# Side-chain changes in a minibinder against a viral macro domain

Target sequence: VKPATCEKPKFLEYKTCVGDLAVVIAKALDEFKEFCIVNAANEHMSHGGGVAKAIADFCGPDFVEYCADYVKKHGPQQKLVTPSFVKGIQCVNNVVGPRHGDSNLREKLVAAYKSVLVGGVVNYVVPVLSSGIFGVDFKISIDAMREAFKGCAIRVLLFSLSQEHIDYFDATCKQKT

Starting binder sequence: SISAEVVAEMRRMSADEIRERYGDEFEEFRREFPKLFSVLGFDPDKPVAEQWDKVSDADKARAIYAFLSALERKAQ

Folding the sequences together gives this model.
Amino acid sequence: VKPATCEKPKFLEYKTCVGDLAVVIAKALDEFKEFCIVNAANEHMSHGGGVAKAIADFCGPDFVEYCADYVKKHGPQQKLVTPSFVKGIQCVNNVVGPRHGDSNLREKLVAAYKSVLVGGVVNYVVPVLSSGIFGVDFKISIDAMREAFKGCAIRVLLFSLSQEHIDYFDATCKQKT
Amino acid sequence: SISAEVVAEMRRMSADEIRERYGDEFEEFRREFPKLFSVLGFDPDKPVAEQWDKVSDADKARAIYAFLSALERKAQ
Repeated sequence: VKPATCEKPKFLEYKTCVGDLAVVIAKALDEFKEFCIVNAANEHMSHGGGVAKAIADFCGPDFVEYCADYVKKHGPQQKLVTPSFVKGIQCVNNVVGPRHGDSNLREKLVAAYKSVLVGGVVNYVVPVLSSGIFGVDFKISIDAMREAFKGCAIRVLLFSLSQEHIDYFDATCKQKT
Repeated sequence: SISAEVVAEMRRMSADEIRERYGDEFEEFRREFPKLFSVLGFDPDKPVAEQWDKVSDADKARAIYAFLSALERKAQ
């Protein structure tokens, strides 16, 4: 993982983006110069749908092969930090959240978001974990993210295809003490 | 405006075919997202057509993927 080129912020900073992956990356480059992308992955790093498919398709076959080779050698993973194979994207942080029907969804999501943090990285592009194919309520995921990052000296660009997700974040962020 | 059916057809074309056939739309996309193009090795202030052959096949593919994804979103 390449060290961040920016100084740590004093406090946790949030920005948001509604859009497809191209829009999100363009905004992140405006905001951060360098960043880690968090990928809403599955344990097999197969990246077949949702945000994971979009990231894998953008990063390309070297990223896909790297993930597949790693899982073949080491078995299923709950977290895997990988190269992106794209200039300006420091790494991909592949993180597995819970699925609908799992117990203790908020606790599991808090743990998943906490696992996002990588030494030397201060700028993160973060999806709403588990809210797509895994079928977990986006409100639970967003609330868990805020709990997980509380007190962290990082910058977060929260992204989603859904304006509703971003509207919820914005509304509840202003109410936070 | 490009329909979702046309985008699906474009996904079966090569990067070169898309740039050639949809060049005007691709130039508009470059102007909309200059930072993305810069990361992919393009000069964001010059037409894609003038620099296409100098950019790696992998970065061409990334630019095309991003273009098609944006078109697909607009078509919905």

The target is the macro domain of replicase polyprotein 1ab from avian infectious bronchitis virus. The site comprises two helical stretches, around A22–D30 and K53–C59, and loops carrying D20, F85, V86 and K87.

In the 76-residue starting binder, loop residue F33 rests on target A26. From helix 3, K35 meets target L29 and D30, and V39 meets target L29 and K87. Helix 5 brings R62 and Y65 against target F58.

All structures and binding outcomes here are predictions, with no measurements behind them. Each mutant is built from, and compared with, the best design so far, called the template.

## 1. A15P and Y65R

For predicted binding, A15P with Y65R is detrimental. In the template, A15 in helix 2 has no lasting target contact, while Y65 lies against target D57 and F58. The mutant cannot be placed reliably on the target. Proline can disrupt a helix, but the two effects cannot be separated here, and neither mutation is kept.

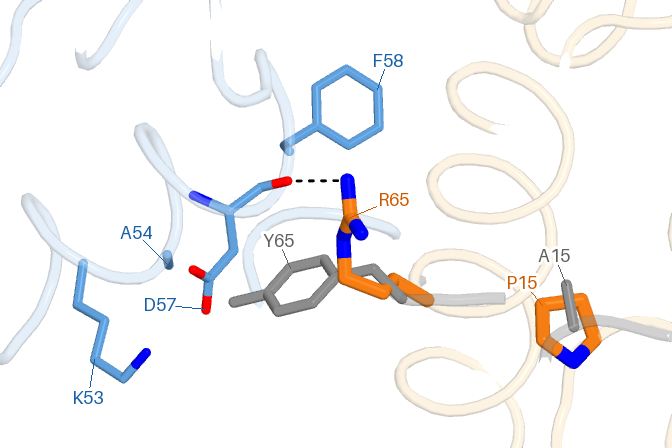
Y65R and A15P, with old side chains in gray, new ones in orange, and target K53, A54, D57 and F58 in blue. Each close-up shows one of several predicted models, with close polar atoms joined by dashes; the discussion ignores those that don't recur across predictions.

## 2. A4N

The binder is changed by A4N, and predicted binding is enhanced. Alanine at this helix 1 position makes no steady target contact, whereas the longer, polar asparagine grazes target D57. So faint a contact hardly explains the gain. A4N enters the template.

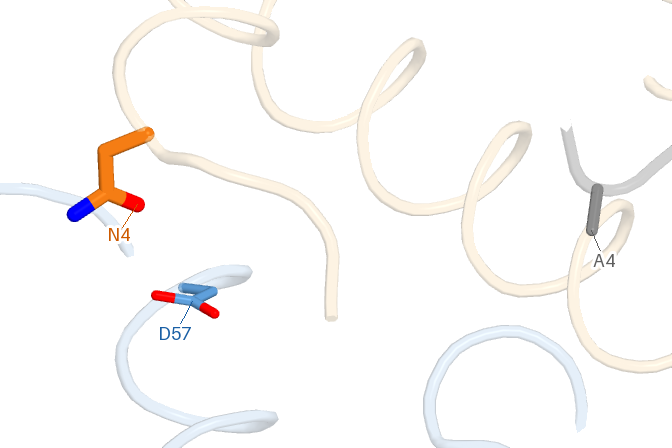
A4N near target D57, with the old binder laid onto the new pose.

## 3. Y65R, S69A and A70W

With Y65R, S69A and A70W, the binder is predicted to hold the target far more firmly. All three lie in helix 5. Where tyrosine only leans on target D57, the positive arginine adds a salt bridge to its carboxylate and a hydrogen bond to its backbone. A69 settles against target D20, which serine only brushed, and position 70 trades a glancing contact with target D20 for one with V23.

Elsewhere, binder K35 gains a hydrogen bond to the target D30 backbone, and binder A66 meets target A22. All three mutations are carried forward, though none can be credited alone.

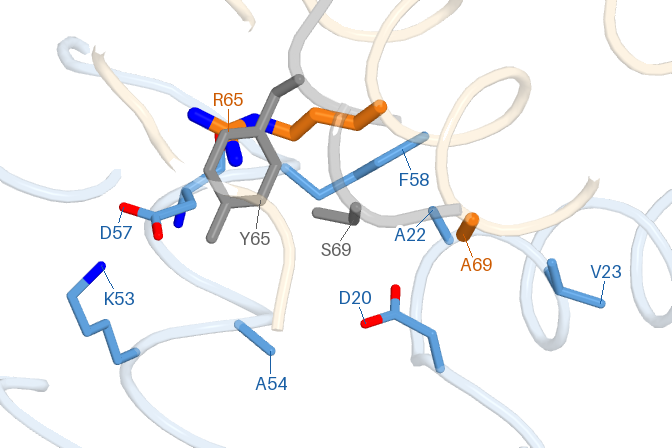
Y65R and S69A with target D20, A22, V23, D57 and F58.

## 4. L36I, A66T and R73L

The binder bearing L36I, A66T and R73L is expected to engage the target far less tightly than the template does. Beforehand, L36 in helix 3 touches target A26 and L29, while A66 and R73 in helix 5 touch target A22 and V23 respectively. Afterward, no dependable pose emerges. Isoleucine and threonine both branch near the backbone and may crowd the interface. The template stands.

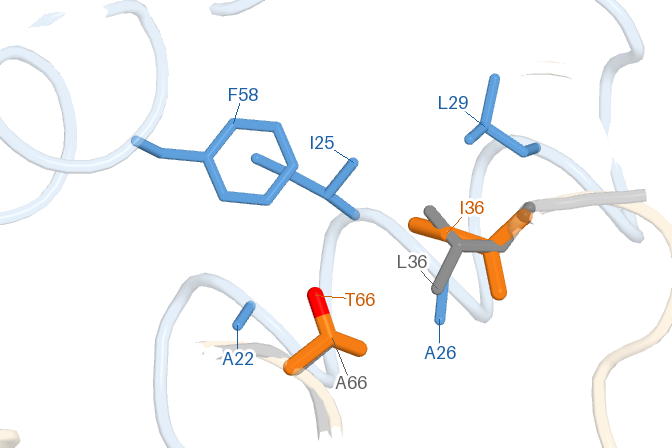
L36I and A66T with target A22, I25, A26, L29 and F58.

## 5. N4W and A66V

After N4W and A66V, computed binding is greatly reduced. Tryptophan loses asparagine's light contacts with target K53 and D57, and valine reaches beyond target A22 to F58. The binder shifts: its F33 and L36 find new packing, but V39 leaves target K87, and hydrogen bonds to the backbone of target D30 and C59 disappear. Added bulk at 66 may drive this shift, although N4W could contribute. Both are discarded.

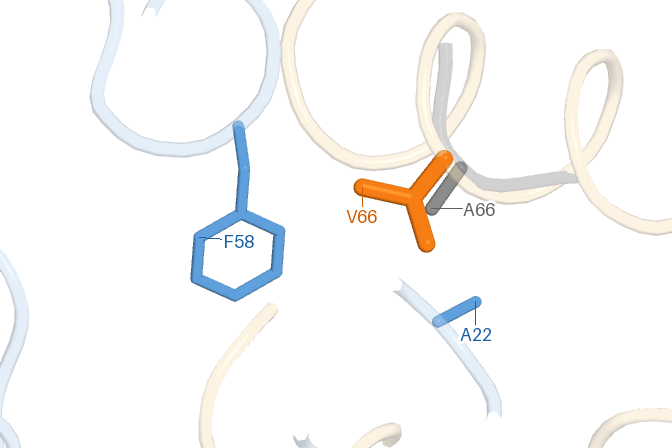
A66V near target A22 and F58, with the old binder laid onto the new pose.

## 6. R73L

The predicted affinity conferred by R73L slightly exceeds that of the template. Both side chains rest on target V23, but leucine may suit that nonpolar neighbor better than a charged residue does. Binder F33 also picks up target K27. R73L is kept.

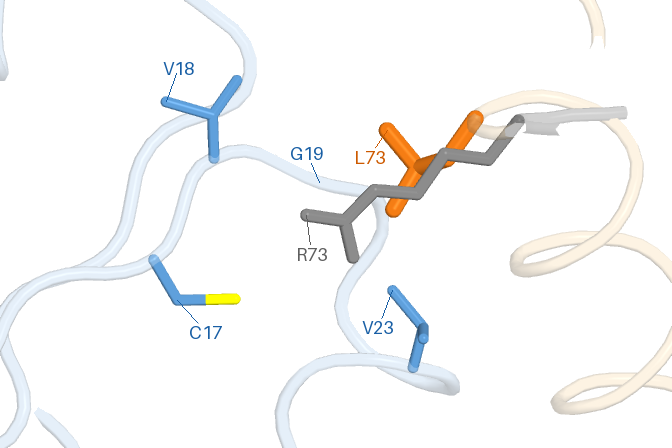
R73L with target C17, V18, G19 and V23.

## 7. N4R and L73I

For modelled binding, N4R with L73I is strongly detrimental. In the template, N4 skims target K53 and D57, and L73 covers target V23. The mutant gives no trustworthy pose, so contacts cannot tell us which mutation is responsible. Neither is retained.

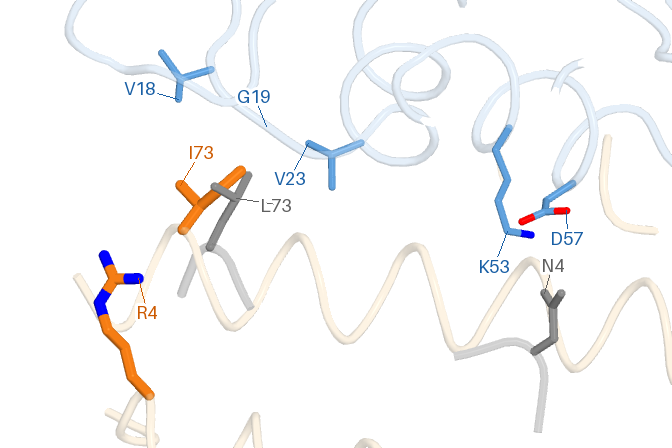
L73I and N4R with target V18, G19, V23, K53 and D57.

## 8. N4Q

The binder is changed by N4Q, and a large predicted impairment follows. Glutamine offers the same amide on a longer arm, yet loses the faint contacts with target K53 and D57. Binder R65 gains a salt bridge to target D20, but packing on target K27, D57 and V86 is lost. Why so small a change spreads so widely is unclear. N4 stays.

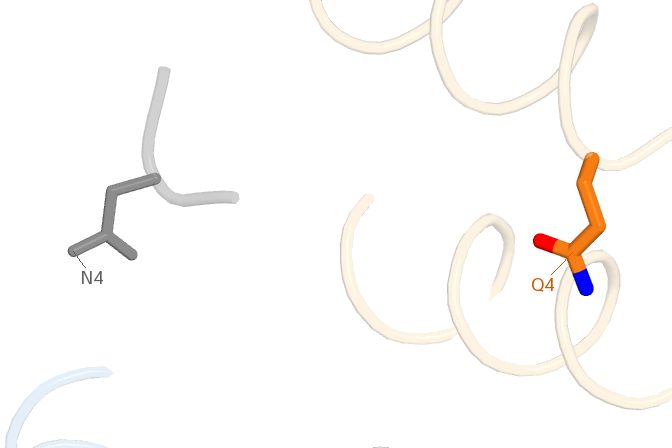
N4Q, with the old binder laid onto the new pose and no target residue near enough to draw.

## 9. A15G and L73Q

With A15G and L73Q, the binder is computed to hold the target more firmly. Position 15 still has no steady target contact. Glutamine preserves leucine's packing on target V23 and adds a hydrogen bond to the target D20 backbone, plausibly suiting a spot that is part nonpolar and part polar. Binder R62 also gains a hydrogen bond to the backbone of target F85, while binder A69 leaves target V23. Both mutations join the template, their separate shares unknown.

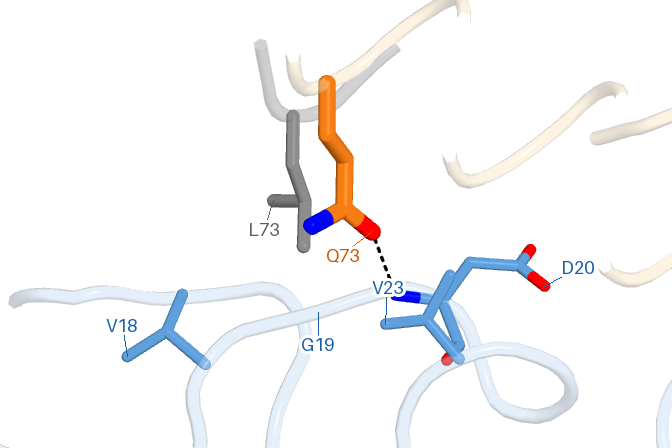
L73Q with target V18, G19, D20 and V23.

## 10. L36W, A66M and Q73Y

The binder bearing L36W, A66M and Q73Y is predicted to engage the target much less tightly than the template. W36 keeps target L29 but loses A26, and M66 spreads from target A22 onto I25, A26 and F58. Y73 gives up the bond to target D20 and only grazes V18 and V23. Binder R65 loses its polar links to target D57. Three larger side chains probably overfill the interface, and none is kept.

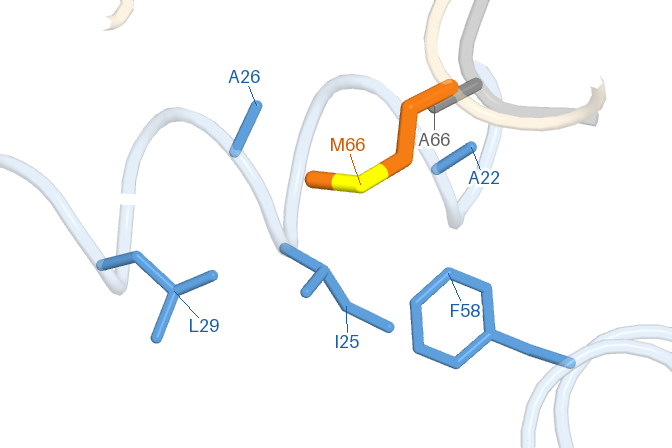
A66M with target A22, I25, A26, L29 and F58.

## 11. A66I

After A66I alone, predicted binding is sharply reduced. Alanine touches only target A22, while isoleucine also reaches A26 and F58. However, binder K35 and L36 both come off target L29, and binder R65 gains target F58 but loses its salt bridge to D57. The larger side chain seems to act as a wedge, gaining contacts at its neighbors' expense. A66 remains.

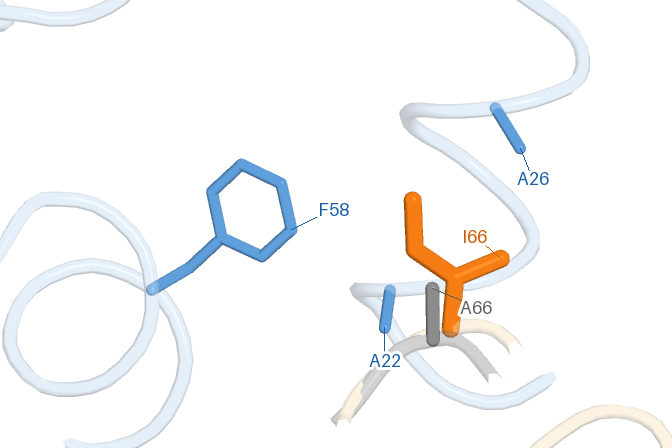
A66I with target A22, A26 and F58.

## 12. R65I

The modelled affinity conferred by R65I roughly equals that of the template. Isoleucine forfeits the salt bridge and hydrogen bond to target D57 but lies against both D57 and F58. Binder A66 loses target A22. Nonpolar packing apparently compensates, suggesting that charge at 65 is dispensable. The template keeps R65.

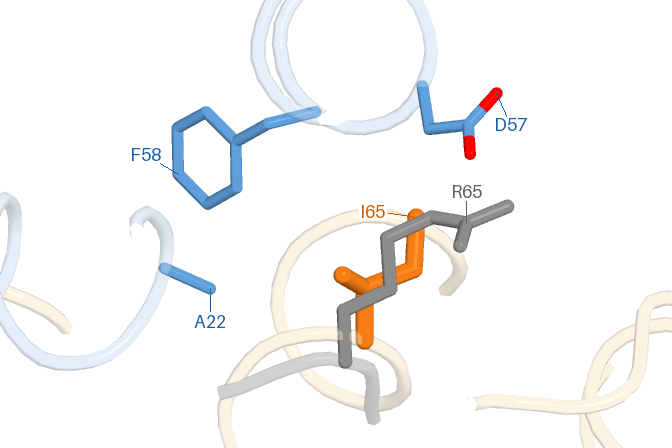
R65I with target A22, D57 and F58.

## 13. K35Y

For predicted binding, K35Y is essentially neutral. Tyrosine retains lysine's packing on target L29 and D30, loses the hydrogen bond to the D30 backbone, and adds contact with target K33. Gain and loss may cancel, and K35 stays.

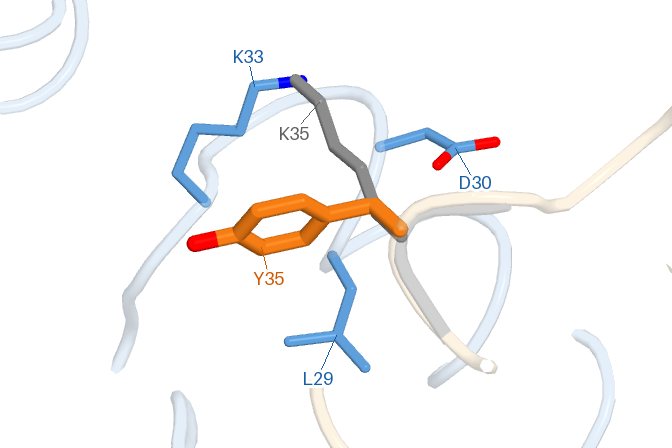
K35Y with target L29, D30 and K33.

## 14. L36M and A66I

The binder is changed by L36M and A66I, and computed binding is severely impaired. Methionine preserves contact with target A26 and L29, and binder positions 35 and 36 gain backbone hydrogen bonds to target D30. Yet I66 again extends onto target A26 and F58, binder K35 leaves target L29, and the salt bridge to target D57 breaks. A flexible neighbor apparently cannot rescue A66I. Both mutations are dropped.

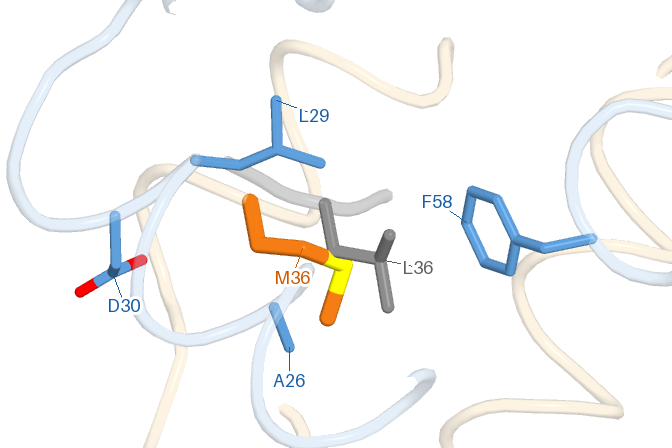
L36M with target A26, L29, D30 and F58.

## 15. L36M and V39A

With L36M and V39A, the binder is expected to hold the target less firmly. M36 has the same partners as leucine, but the shorter A39 keeps only target K87 and no longer reaches L29. Binder R65 also loses its salt bridge. Poorer coverage of nonpolar target L29 is a plausible cause, though neither mutation is tested alone. The template is unchanged.

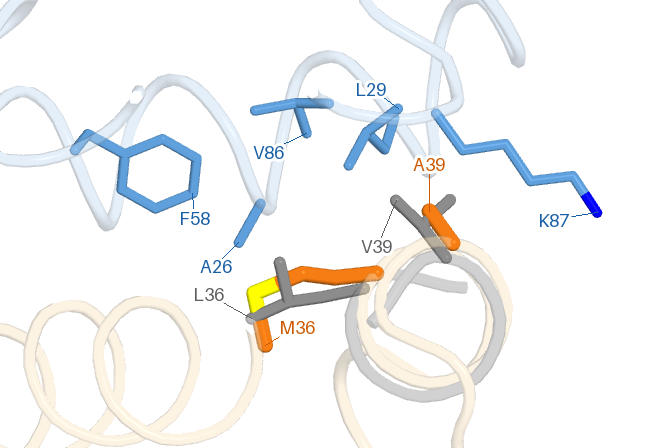
L36M and V39A with target A26, L29, F58, V86 and K87.

## 16. E32K

The binder bearing E32K is predicted to engage the target about as tightly as the template. Either residue at this helix 2 position only brushes target D30, which may be why reversing the charge matters little. The salt bridge from binder R65 to target D57 disappears without evident cost. E32 stays.

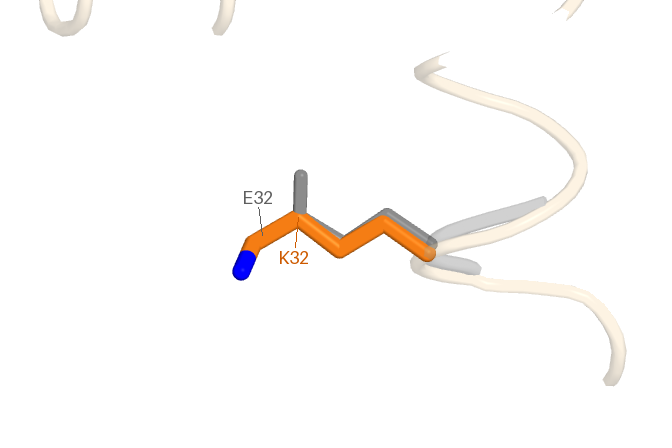
E32K, with no target residue near enough to draw.

## 17. R11A and A66I

After R11A and A66I, modelled binding is greatly reduced. Position 11 in helix 1 has no steady target contact in either form. I66 once more adds target A26 and F58, while binder K35 and L36 lose target L29 and binder R65 loses its salt bridge. The resemblance to mutant 11 suggests that A66I suffices for the loss. Neither is adopted.

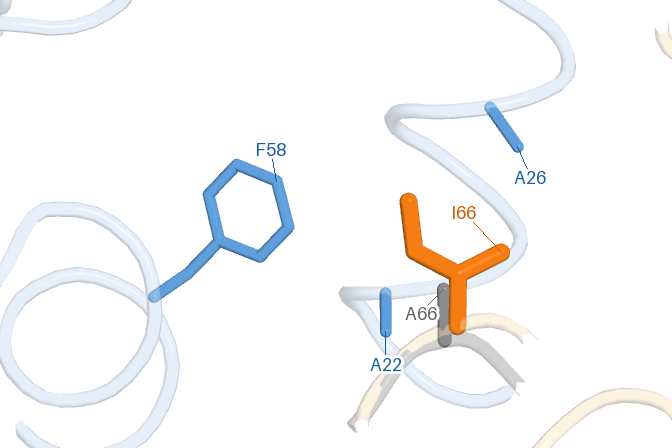
A66I beside target A22, A26 and F58.

## 18. R62E

The predicted affinity conferred by R62E trails that of the template by a wide margin. Arginine hydrogen-bonds to the backbone of target F58, C59 and F85 and lies against F58 and V86. With glutamate, no reliable pose is found. A shorter, negative side chain cannot donate hydrogen bonds to backbone carbonyls, which probably removes an anchor. R62 is retained.

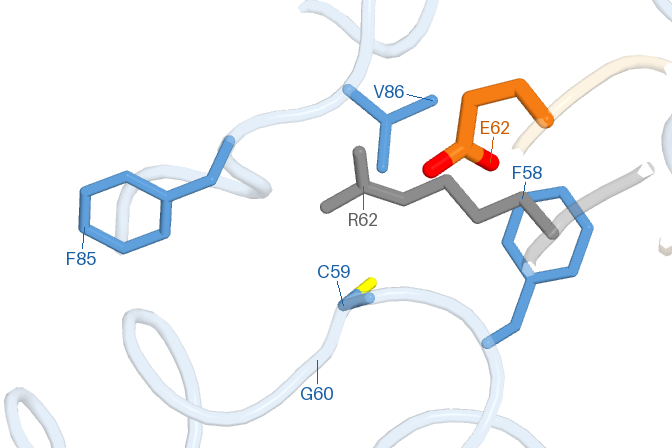
R62E with target F58, C59, G60, F85 and V86.

## 19. I2L, F33Y and K35Y

For computed binding, the combination of I2L, F33Y and K35Y is detrimental. Loop position 2 makes no lasting target contact before or after, and Y33 keeps phenylalanine's contacts with target A26 and K27. Y35 touches target L29 and K33 but loses D30, and binder L36 leaves target L29. Since K35Y alone is neutral, the cost presumably comes from the other mutations or their combination. None is kept.

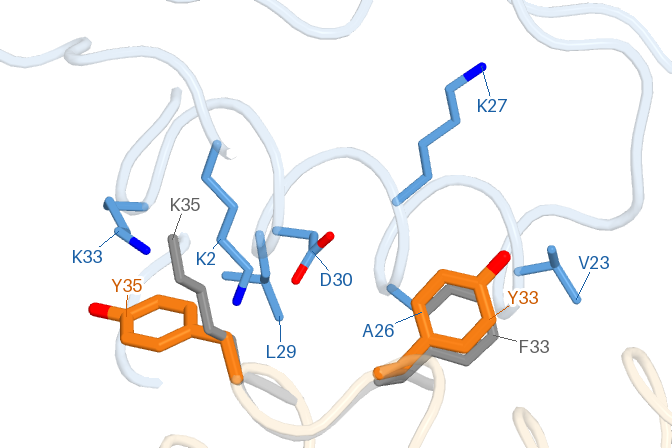
K35Y and F33Y with target A26, K27, L29, D30 and K33.

## The final design and what the target wants

The best design is mutant 9, carrying A4N, A15G, Y65R, S69A, A70W and R73Q relative to the start. Its interface is confidently modelled, and its predicted binding is far better than the starting binder's.

Final binder sequence: SISNEVVAEMRRMSGDEIRERYGDEFEEFRREFPKLFSVLGFDPDKPVAEQWDKVSDADKARAIRAFLAWLEQKAQ

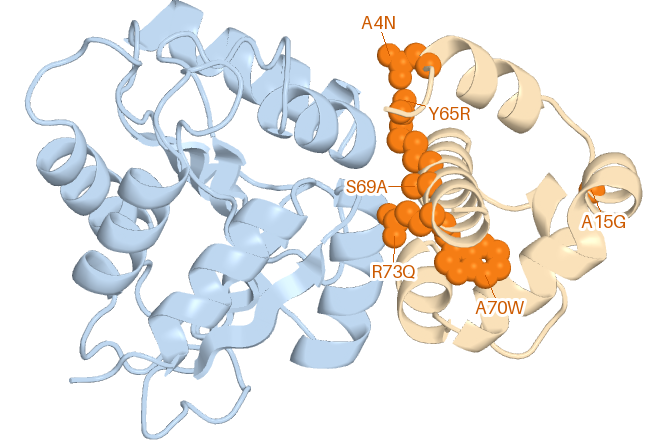
The final complex, with the target in pale blue, the binder in pale orange, and side chains that differ from the start as orange spheres.

On binder helix 5, the predictions favor arginine at 62 to bond with the target backbone and a small alanine at 66 against target A22. Position 65 accepts either arginine pairing with target D57 or isoleucine covering D57 and F58. Alanine at 69 and glutamine at 73 appear to suit the patch around target D20 and V23, though they, like binder G15 and W70, are supported only in combination.

Elsewhere on the binder, they favor nonpolar F33, L36 and V39 across target A26 and L29, and either lysine or tyrosine at 35. Asparagine is preferred at 4, for reasons the contacts leave open. They argue against glutamate at 62, glutamine at 4, probably a smaller residue at 39, and most consistently any added bulk at 66, even when it touches more of the target.